Designing a minibinder against a GNAT family acetyltransferase

The target is a GNAT family N-acetyltransferase from Gammaproteobacteria. Its site offers a strand edge for backbone pairing, flanked by hydrophobic side chains and helices.

Target sequence: MVVLREMRQEEYPAYCQYFVDDYSQEIAKNYGHSLDVSIELAKKDLHRCFPNGLEGNEHSLLCIDAEINGELKLVGYLWHSINVSDKSTFIYDFFVSSEYRGFGFGTQSISVLEAQLQTIGISQIKLRVAYHNERALKLYRDVGFEITGFNMSKKISG

Starting 63-residue binder: MLTAKVEDNRLYIEFDDGDVLAWVDLDNPDDPTFDGLDGVESAVLEFDEEDESFTLTMFYKDA

Predicted complex (target, then binder):
């Protein structure tokens, strides 16, 4: 069982350190910048989204708690921002700590988020999906996933 | 972060740890499966050539 809750002020510095460390590695790999430059770019992006920390902004920075041995433990983070006009939310960062991976907490977190958002009329969840190499991109083009706006029915398992 | 990979004639969308969020059989690319997400009515996976990234949009039935 997973619970999504607002991040506490005392948890924010640890999140920021995690985010900068993780995102700077991605920047360095993808754009060839030095690690020092990549760290500064990551900090700049974080500050742009949270200029006053957790106070007074439209971004929602959630902690993921999971029940382990009858006790809720912090297992990860979920950062999203709601667009009321198109009834959607966009997930900017979604993380489950390595020691808690493999338990399905990622899927459970999305399910809990959907249930919370449904109560306020949000009906779309958007996420960025990375690709590692040209093969994944070439497959997308060859298979024809480039058609936008196609709604596909959810496949019902067995 | 989610990643897309191809394995055994399927496209998987996975969390960083390899847990599967969704997959689609490449012989039936319009019919994805979402494991454990009962509310998803439809989904679109789009690639933006200018941003060089994929966006997954999941649509829920109370839209």
């Amino acid at each position: 069982m997973v619970v999504l809750r607002e991040m506490r002020q005392e948890e924010y510095p640890a999140y920021c350190q995690y985010f900068v460390d993780d995102y700077s590695q991605e920047i360095a790999k993808n754009y060839g910048h030095s690690l020092d430059v990549s760290i500064e770019l990551a900090k700049k992006d974080l500050h742009r989204c949270f200029p006053n920390g957790l106070e007074g902004n439209e971004h929602s920075l959630l902690c993921i708690d999971a029940e382990i041995n009858g006790e809720l433990k912090l297992v990860g983070y979920l950062w999203h921002s709601i667009n009321v006009s198109d009834k959607s939310t966009f997930i900017y960062d979604f993380f489950v700590s390595s020691e808690y991976r493999g338990f399905g907490f990622g899927t459970q977190s999305i399910s809990v988020l959907e249930a919370q958002l449904q109560t306020i009329g949000i009906s779309q969840i958007k996420l960025r999906v990375a690709y590692h190499n040209e093969r994944a991109l070439k497959l997308y083009r060859d298979v024809g996933f480039e058609i936008t706006g196609f709604n596909m029915s959810k496949k019902i398992s067995g | 972060m989610l990643t897309a990979k191809v394995e055994d004639n399927r496209l998987y969308i996975e969390f960083d740890d390899g847990d599967v969020l969704a997959w689609v059989d490449l012989d039936n690319p319009d019919d994805p499966t979402f494991d454990g997400l009962d509310g998803v009515e439809s989904a679109v996976l789009e690639f933006d050539e200018e941003d060089e990234s994929f966006t997954l949009t999941m649509f829920y039935k109370d839209a």

All structures and binding outcomes here are computed, and none has been tested experimentally. Each trial modifies the running best, initially this binder. Replaced residues are the binder's, and the residues they touch are the target's.

Trial 1. Leu2 packs against Leu127 and Val129, Asp35 grazes Thr107, and Phe47 contacts Leu137 and Tyr140. What follows from Leu2 to Phe, Asp35 to His and Phe47 to Val? Prediction: The modelled interface improves, and all three are kept. Phe2 also reaches Phe94, His35 stays marginal, and Val47 retains only Tyr140. The ring may fill the hydrophobic patch better, though its contribution is not isolated.

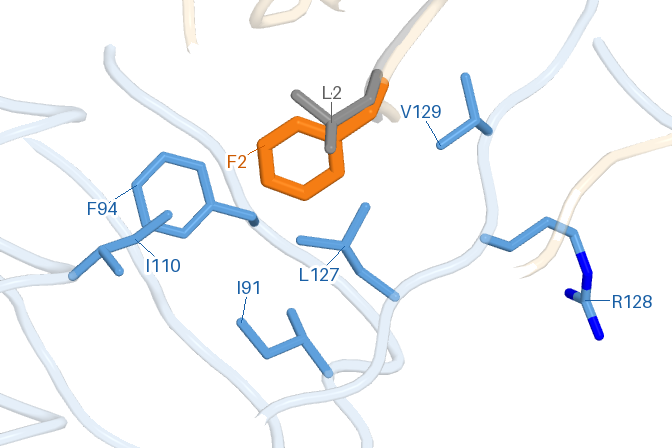
Leu2 to Phe near target Phe94, Leu127 and Val129, with the old side chain gray, the new one orange and target residues blue. These views use one predicted model apiece and draw its polar contacts as dashes; the discussion ignores those that don't recur across predictions.

Trial 2. Leu21 brushes Ile110 and Leu127, Pro32 rests on Met152 and Ser153, and Glu52 meets Tyr131. How do Leu21 to Ile, Pro32 to Val and Glu52 to Arg fare? Prediction: Computed binding is weaker. Arg52 gains a salt bridge to Glu134, but the pose shifts, Val32 disengages, and binder Phe15 leaves target Thr107 and Ile110. Lost packing probably outweighs the new charge pair.

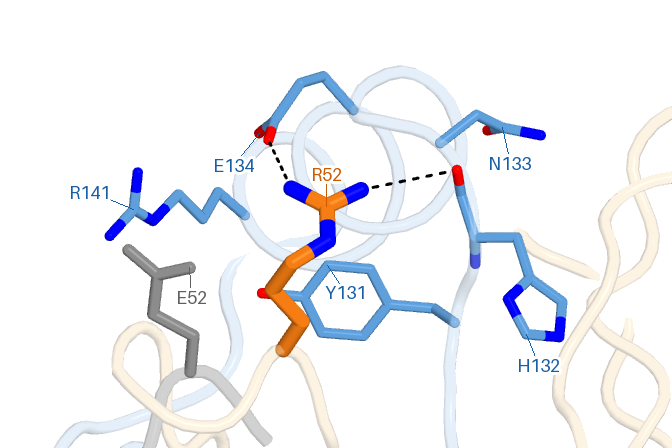
Glu52 to Arg near target Tyr131, His132 and Glu134.

Trial 3. Tyr60 lies against Glu114, Ser123 and Ile125. What does Tyr60 to Leu do? Prediction: It is expected to help and joins the running best. Leu60 holds Ser123 and Ile125, while binder Leu37 and Asp38 now reach target Glu114. The smaller side chain may let that loop settle closer.

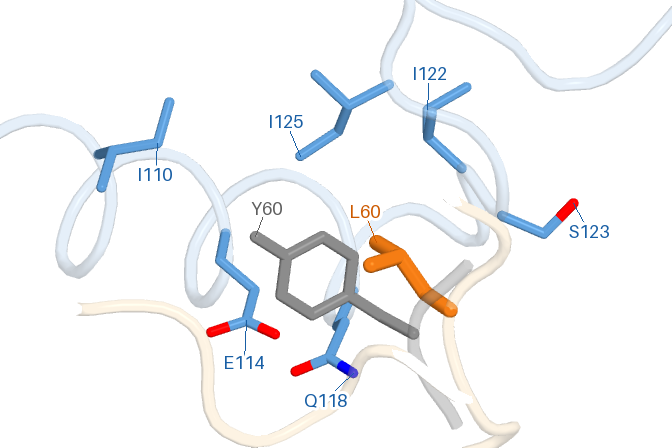
Tyr60 to Leu near target Glu114, Ser123 and Ile125.

Trial 4. Phe2 contacts Phe94, Leu127 and Val129, Phe59 meets Gln124, and Lys61 skims Gln118. What about Phe2 to Ile, Phe59 to Tyr and Lys61 to Met? Prediction: The modelled interface deteriorates sharply. Ile2 and Tyr59 keep the same partners, and Met61's backbone bonds to Gln118. The binder loop's contacts with target Glu114 disappear, but this hardly explains so large a drop.

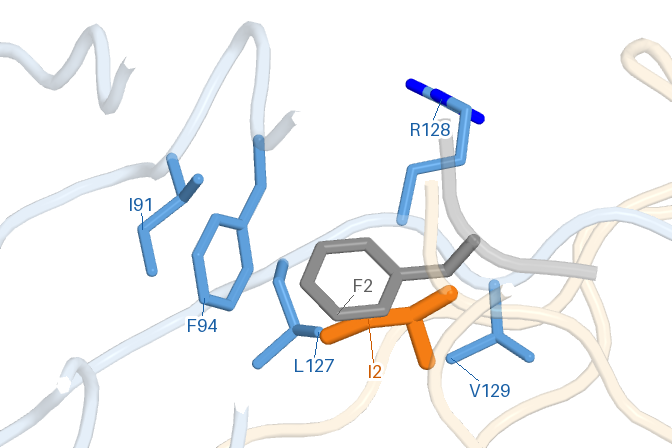
Phe2 to Ile near target Phe94, Leu127 and Val129.

Trial 5. Phe15 nestles among Phe94, Gly106, Thr107 and Ile110. What happens with Phe15 to Met? Prediction: Modelled binding is about the same, and Phe15 stays. Methionine reaches the same partners, suggesting that a long hydrophobic chain can stand in for the ring.

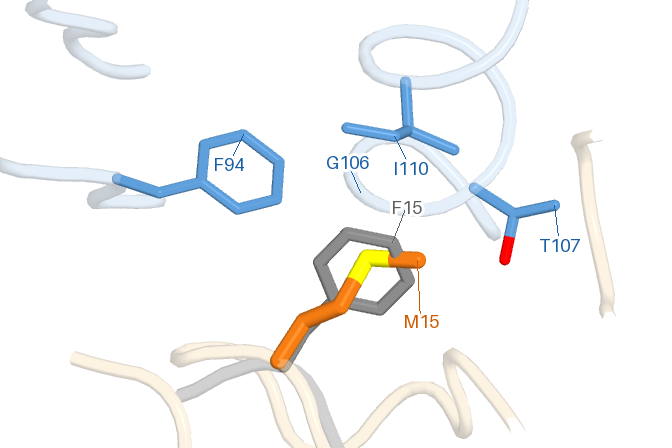
Phe15 to Met near target Phe94, Gly106, Thr107 and Ile110.

Trial 6. In that same pocket, what does Phe15 to Ile do? Prediction: It is expected to hurt. Ile15 misses Ile110, as does binder Leu21 now. The shorter, branched side chain probably cannot span the pocket.

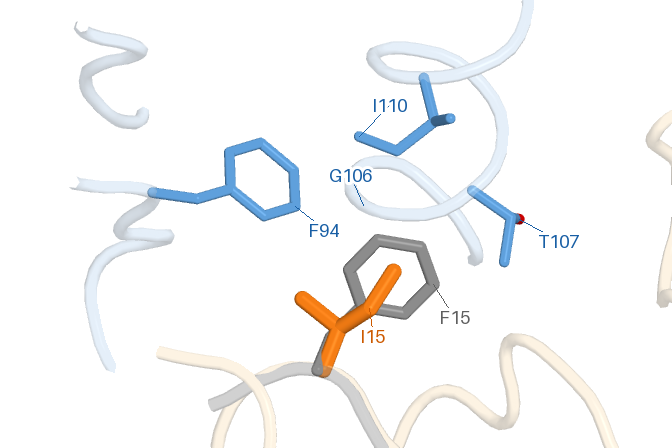
Phe15 to Ile near target Phe94, Thr107 and Ile110.

Trial 7. Leu26 touches Leu139, and Leu60 packs against Ser123 and Ile125. How do Leu26 to Ile and Leu60 to His compare? Prediction: Computed binding is much weaker. Ile26 keeps Leu139, while His60 hydrogen-bonds to Glu114 but loses Ile125. The pose shifts, and the binder's loop loses backbone bonds to target Ser111 and Glu114. A polar ring may suit this spot less than leucine.

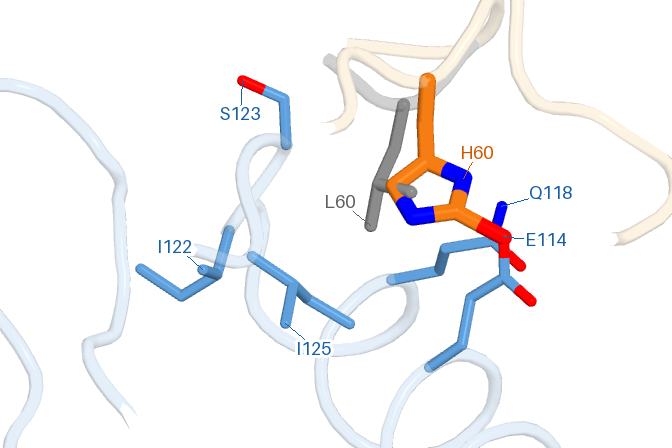
Leu60 to His near target Glu114, Ser123 and Ile125.

Trial 8. Ala43 has no stable partner, and Val44 only grazes Met152. What comes of Ala43 to Gly and Val44 to Lys? Prediction: The pair is predicted to strengthen binding and is carried forward. In a shifted pose, Gly43 pairs backbones with Gly149 and Lys44 forms a salt bridge with Glu146. Binder Val24 and Leu26 gain target Ile147. Flexibility and complementary charge may together secure this second target segment.

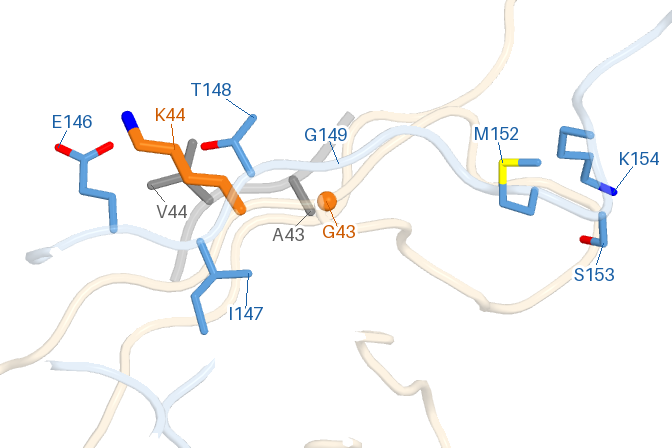
Ala43 to Gly and Val44 to Lys near target Glu146, Ile147 and Gly149.

Trial 9. Lys44 pairs with Glu146, and Phe54 contacts Tyr131, Ala136 and Tyr140. What follows from Lys44 to Tyr and Phe54 to Leu? Prediction: The modelled interface deteriorates. As the pose moves, Tyr44 trades the salt bridge for packing along Gly149 to Asn151, and Leu54 loses Ala136 and Tyr140. Either loss could be responsible.

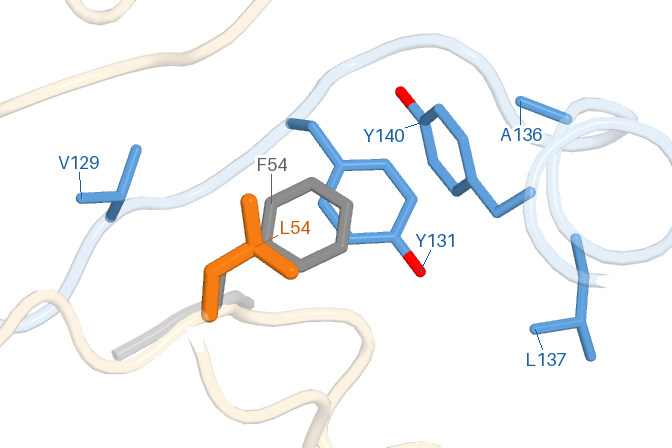
Phe54 to Leu near target Tyr131, Ala136 and Tyr140.

Trial 10. His35 touches Met152, Leu45's backbone bonds to Tyr140 and Ile147, and Leu56 pairs with Leu127. What about His35 to Pro, Leu45 to Phe and Leu56 to Val? Prediction: They are expected to hurt. Val56 holds on, but Pro35 leaves Met152 and Phe45 swaps its bonds for packing against Phe145. The shifted binder also loses backbone bonds to target Ala130, so disrupted strand pairing is a likely cause.

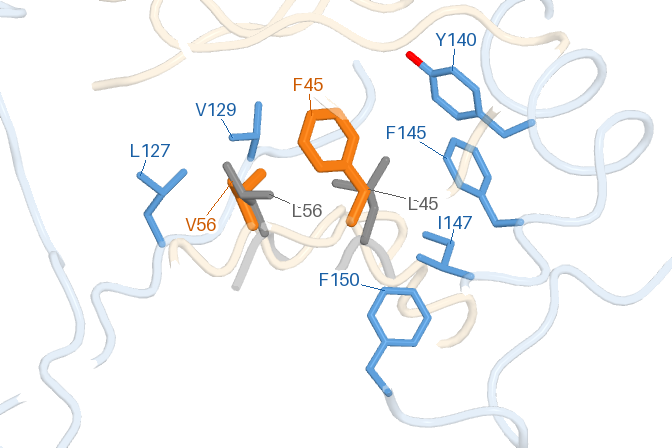
Leu56 to Val and Leu45 to Phe near target Leu127, Phe145 and Ile147.

Trial 11. Thr33 touches Met152, Phe34 pairs backbones with Phe150 and Met152, and Met58 lies on Ile125. How do Thr33 to Asp, Phe34 to Tyr and Met58 to Arg fare? Prediction: Computed binding is far weaker, with no reliable placement of the binder. Putting charges against hydrophobic partners may be costly, but there are no contacts to check.

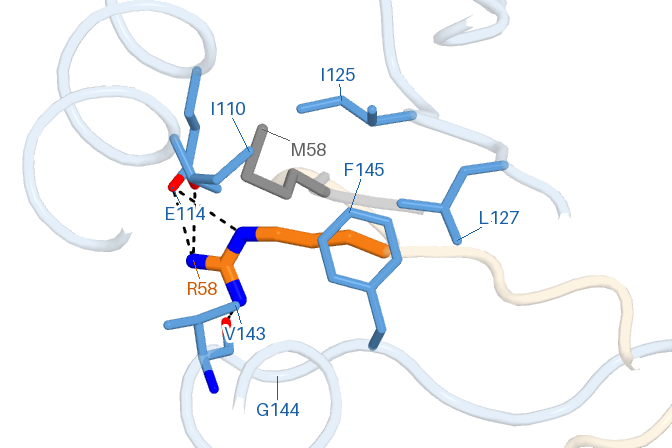
Met58 to Arg near target Ile110, Ile125 and Leu127.

Trial 12. Phe15 contacts Phe94, Gly106, Thr107 and Ile110, Pro32 touches Ile147, and Phe34 lies along Gly149 to Met152. What do Phe15 to Tyr, Pro32 to Gln and Phe34 to Leu do? Prediction: They are expected to hurt badly. Tyr15 hydrogen-bonds to Val96's backbone but keeps only Phe94 of its old partners. Gln32 moves to Phe145, and Leu34 detaches. Loosening separate anchors together probably explains the drop.

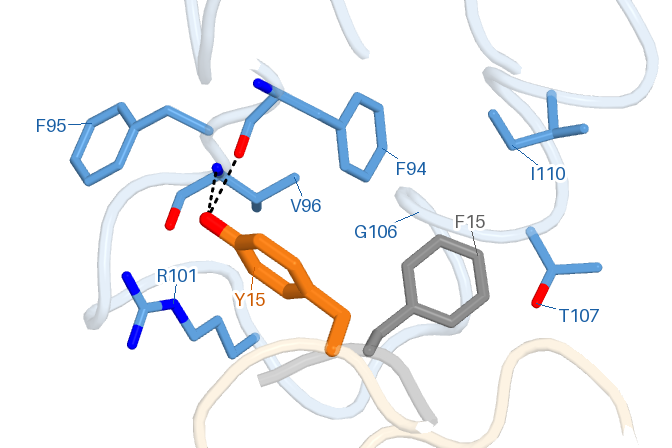
Phe15 to Tyr near target Phe94, Val96 and Ile110.

Trial 13. Val40's backbone bonds to Asn151, and Thr57 meets Gln124 and Lys126. What happens with Val40 to Ala and Thr57 to Ile? Prediction: The modelled interface deteriorates. Ile57 keeps its partners, but Ala40 loses its bond, and binder Leu26 leaves target Val143 and Ile147. Valine may help position its loop.

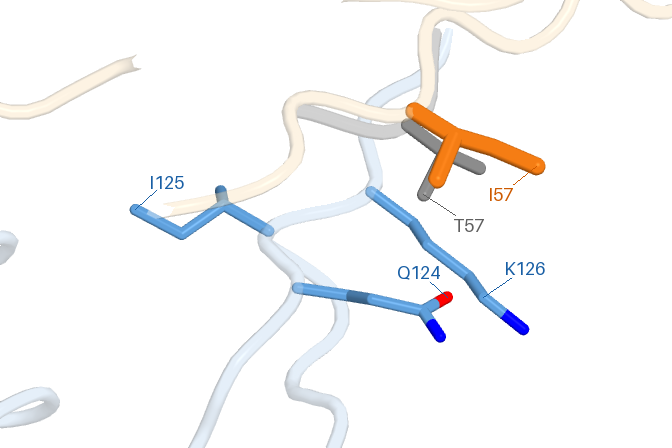
Thr57 to Ile near target Gln124, Ile125 and Lys126.

Trial 14. Val47 contacts Tyr131 and Tyr140, Glu52 pairs with Tyr131, and Lys61 bonds to Gln118 near the like-charged Lys154. What about Val47 to Tyr, Glu52 to Lys and Lys61 to Arg? Prediction: Binding is computed to be much weaker. The pose changes, and none of the three keeps a stable contact. Added bulk or reversed charge near target Tyr131 may dislodge the binder.

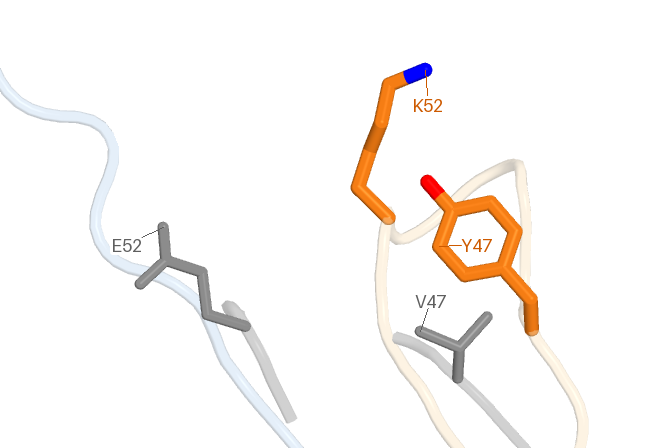
Val47 to Tyr and Glu52 to Lys, with the old binder overlaid on the new pose and no target residues drawn.

Trial 15. Phe2 contacts Phe94, Leu127 and Val129, Lys44 pairs with Glu146, and Ser53 hydrogen-bonds to Arg128. How do Phe2 to Leu, Lys44 to Ser and Ser53 to Glu compare? Prediction: The modelled interface deteriorates severely, leaving no dependable pose. Ser44 cannot form the salt bridge, and glutamate's potential attraction to Arg128 apparently does not compensate. The cause remains unresolved.

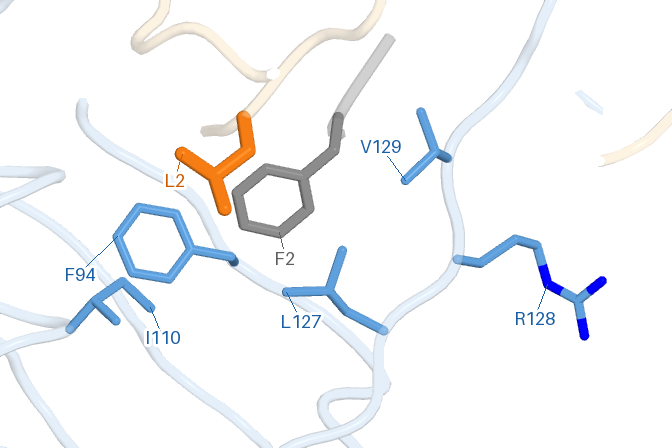
Phe2 to Leu, overlaid on the earlier pose, near target Phe94, Leu127 and Val129.

Trial 16. Phe2 and Ser53 have those same partners, while Gly39 skims Glu114 and Gln118. What comes of Phe2 to Tyr, Gly39 to Lys and Ser53 to Ile? Prediction: They are predicted to weaken binding greatly, and the binder's position is uncertain. A hydroxyl in the hydrophobic patch, a stiffer loop or the loss of serine's hydrogen bond could each contribute.

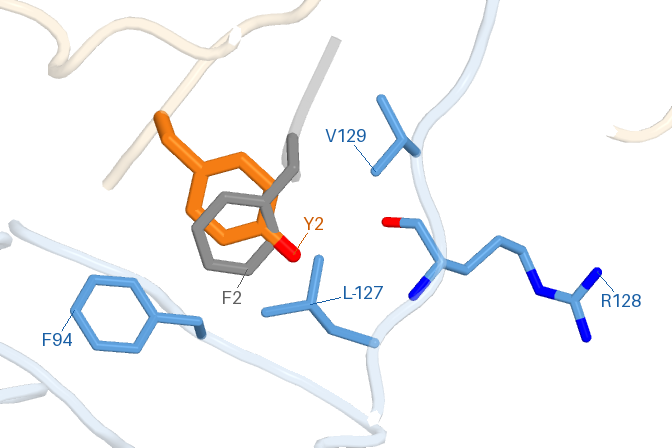
Phe2 to Tyr, overlaid on the earlier pose, near target Phe94, Leu127 and Val129.

Trial 17. Phe34 pairs with Phe150 and Met152, Val47 touches Tyr131 and Tyr140, and Glu52 pairs with Tyr131. What follows from Phe34 to Leu, Val47 to Phe and Glu52 to Met? Prediction: Modelled binding is weaker. Leu34 now pairs with Ser153, Phe47 moves to Leu137, and Met52 only brushes Tyr131. Several binder residues leave target Ile147, plausibly because the strand pairing has slipped.

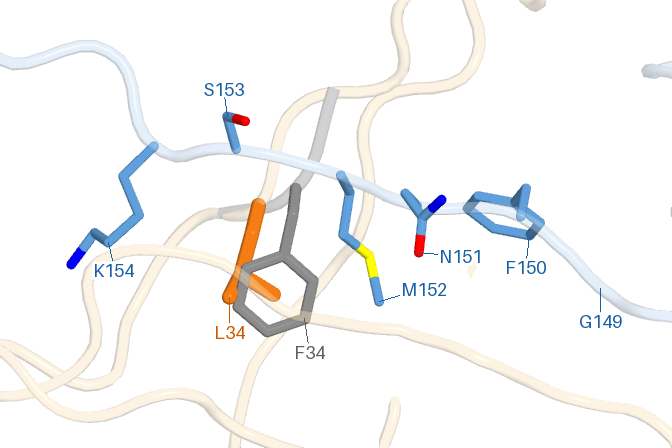
Phe34 to Leu near target Phe150, Met152 and Ser153.

Trial 18. Asp16 forms a salt bridge with Arg101, Ser53 bonds to Arg128, and Phe54 contacts Tyr131, Ala136 and Tyr140. What do Asp16 to Leu, Ser53 to Gly and Phe54 to Leu do? Prediction: They are expected to hurt. The pose shifts, both arginines lose these polar bonds, and Leu54 packs only against Tyr140. As in trial 9, leucine seems too small to cover the ring's patch.

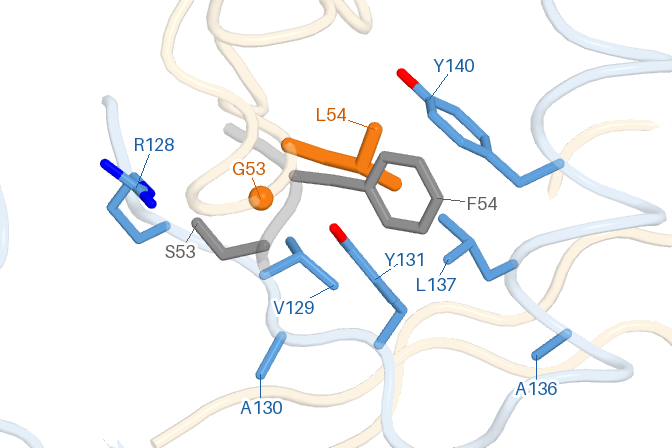
Phe54 to Leu and Ser53 to Gly near target Arg128, Tyr131 and Tyr140.

The best design comes from trial 8, with a confident modelled interface and much stronger predicted binding than the start. It carries Phe2, His35, Gly43, Lys44, Val47 and Leu60.

Final sequence: MFTAKVEDNRLYIEFDDGDVLAWVDLDNPDDPTFHGLDGVESGKLEVDEEDESFTLTMFLKDA

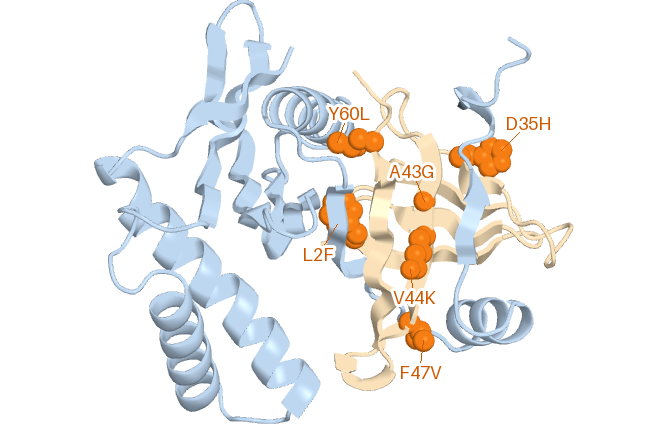
The final complex, with the target pale blue, the binder pale orange and side chains that differ from the start as orange spheres.

The predictions favor a binder that pairs backbones with two target segments, Ser123 to Tyr131 and Ile147 to Met152. On the binder, they favor Phe or Met at 15, reaching target Ile110, and Leu over Tyr at 60. Evidence from combined replacements also supports Phe2 against target Phe94, Phe54 between target Tyr131 and Tyr140, and Phe34, Gly43 and Leu45 along the second segment. Polar positions do well with complementary partners: binder Lys44 with target Glu146, binder Asp16 with target Arg101, and binder Ser53 with target Arg128. The predictions disfavor shortening the hydrophobic anchors, placing polar groups on greasy patches, and gaining an isolated bond at the expense of packing or strand pairing.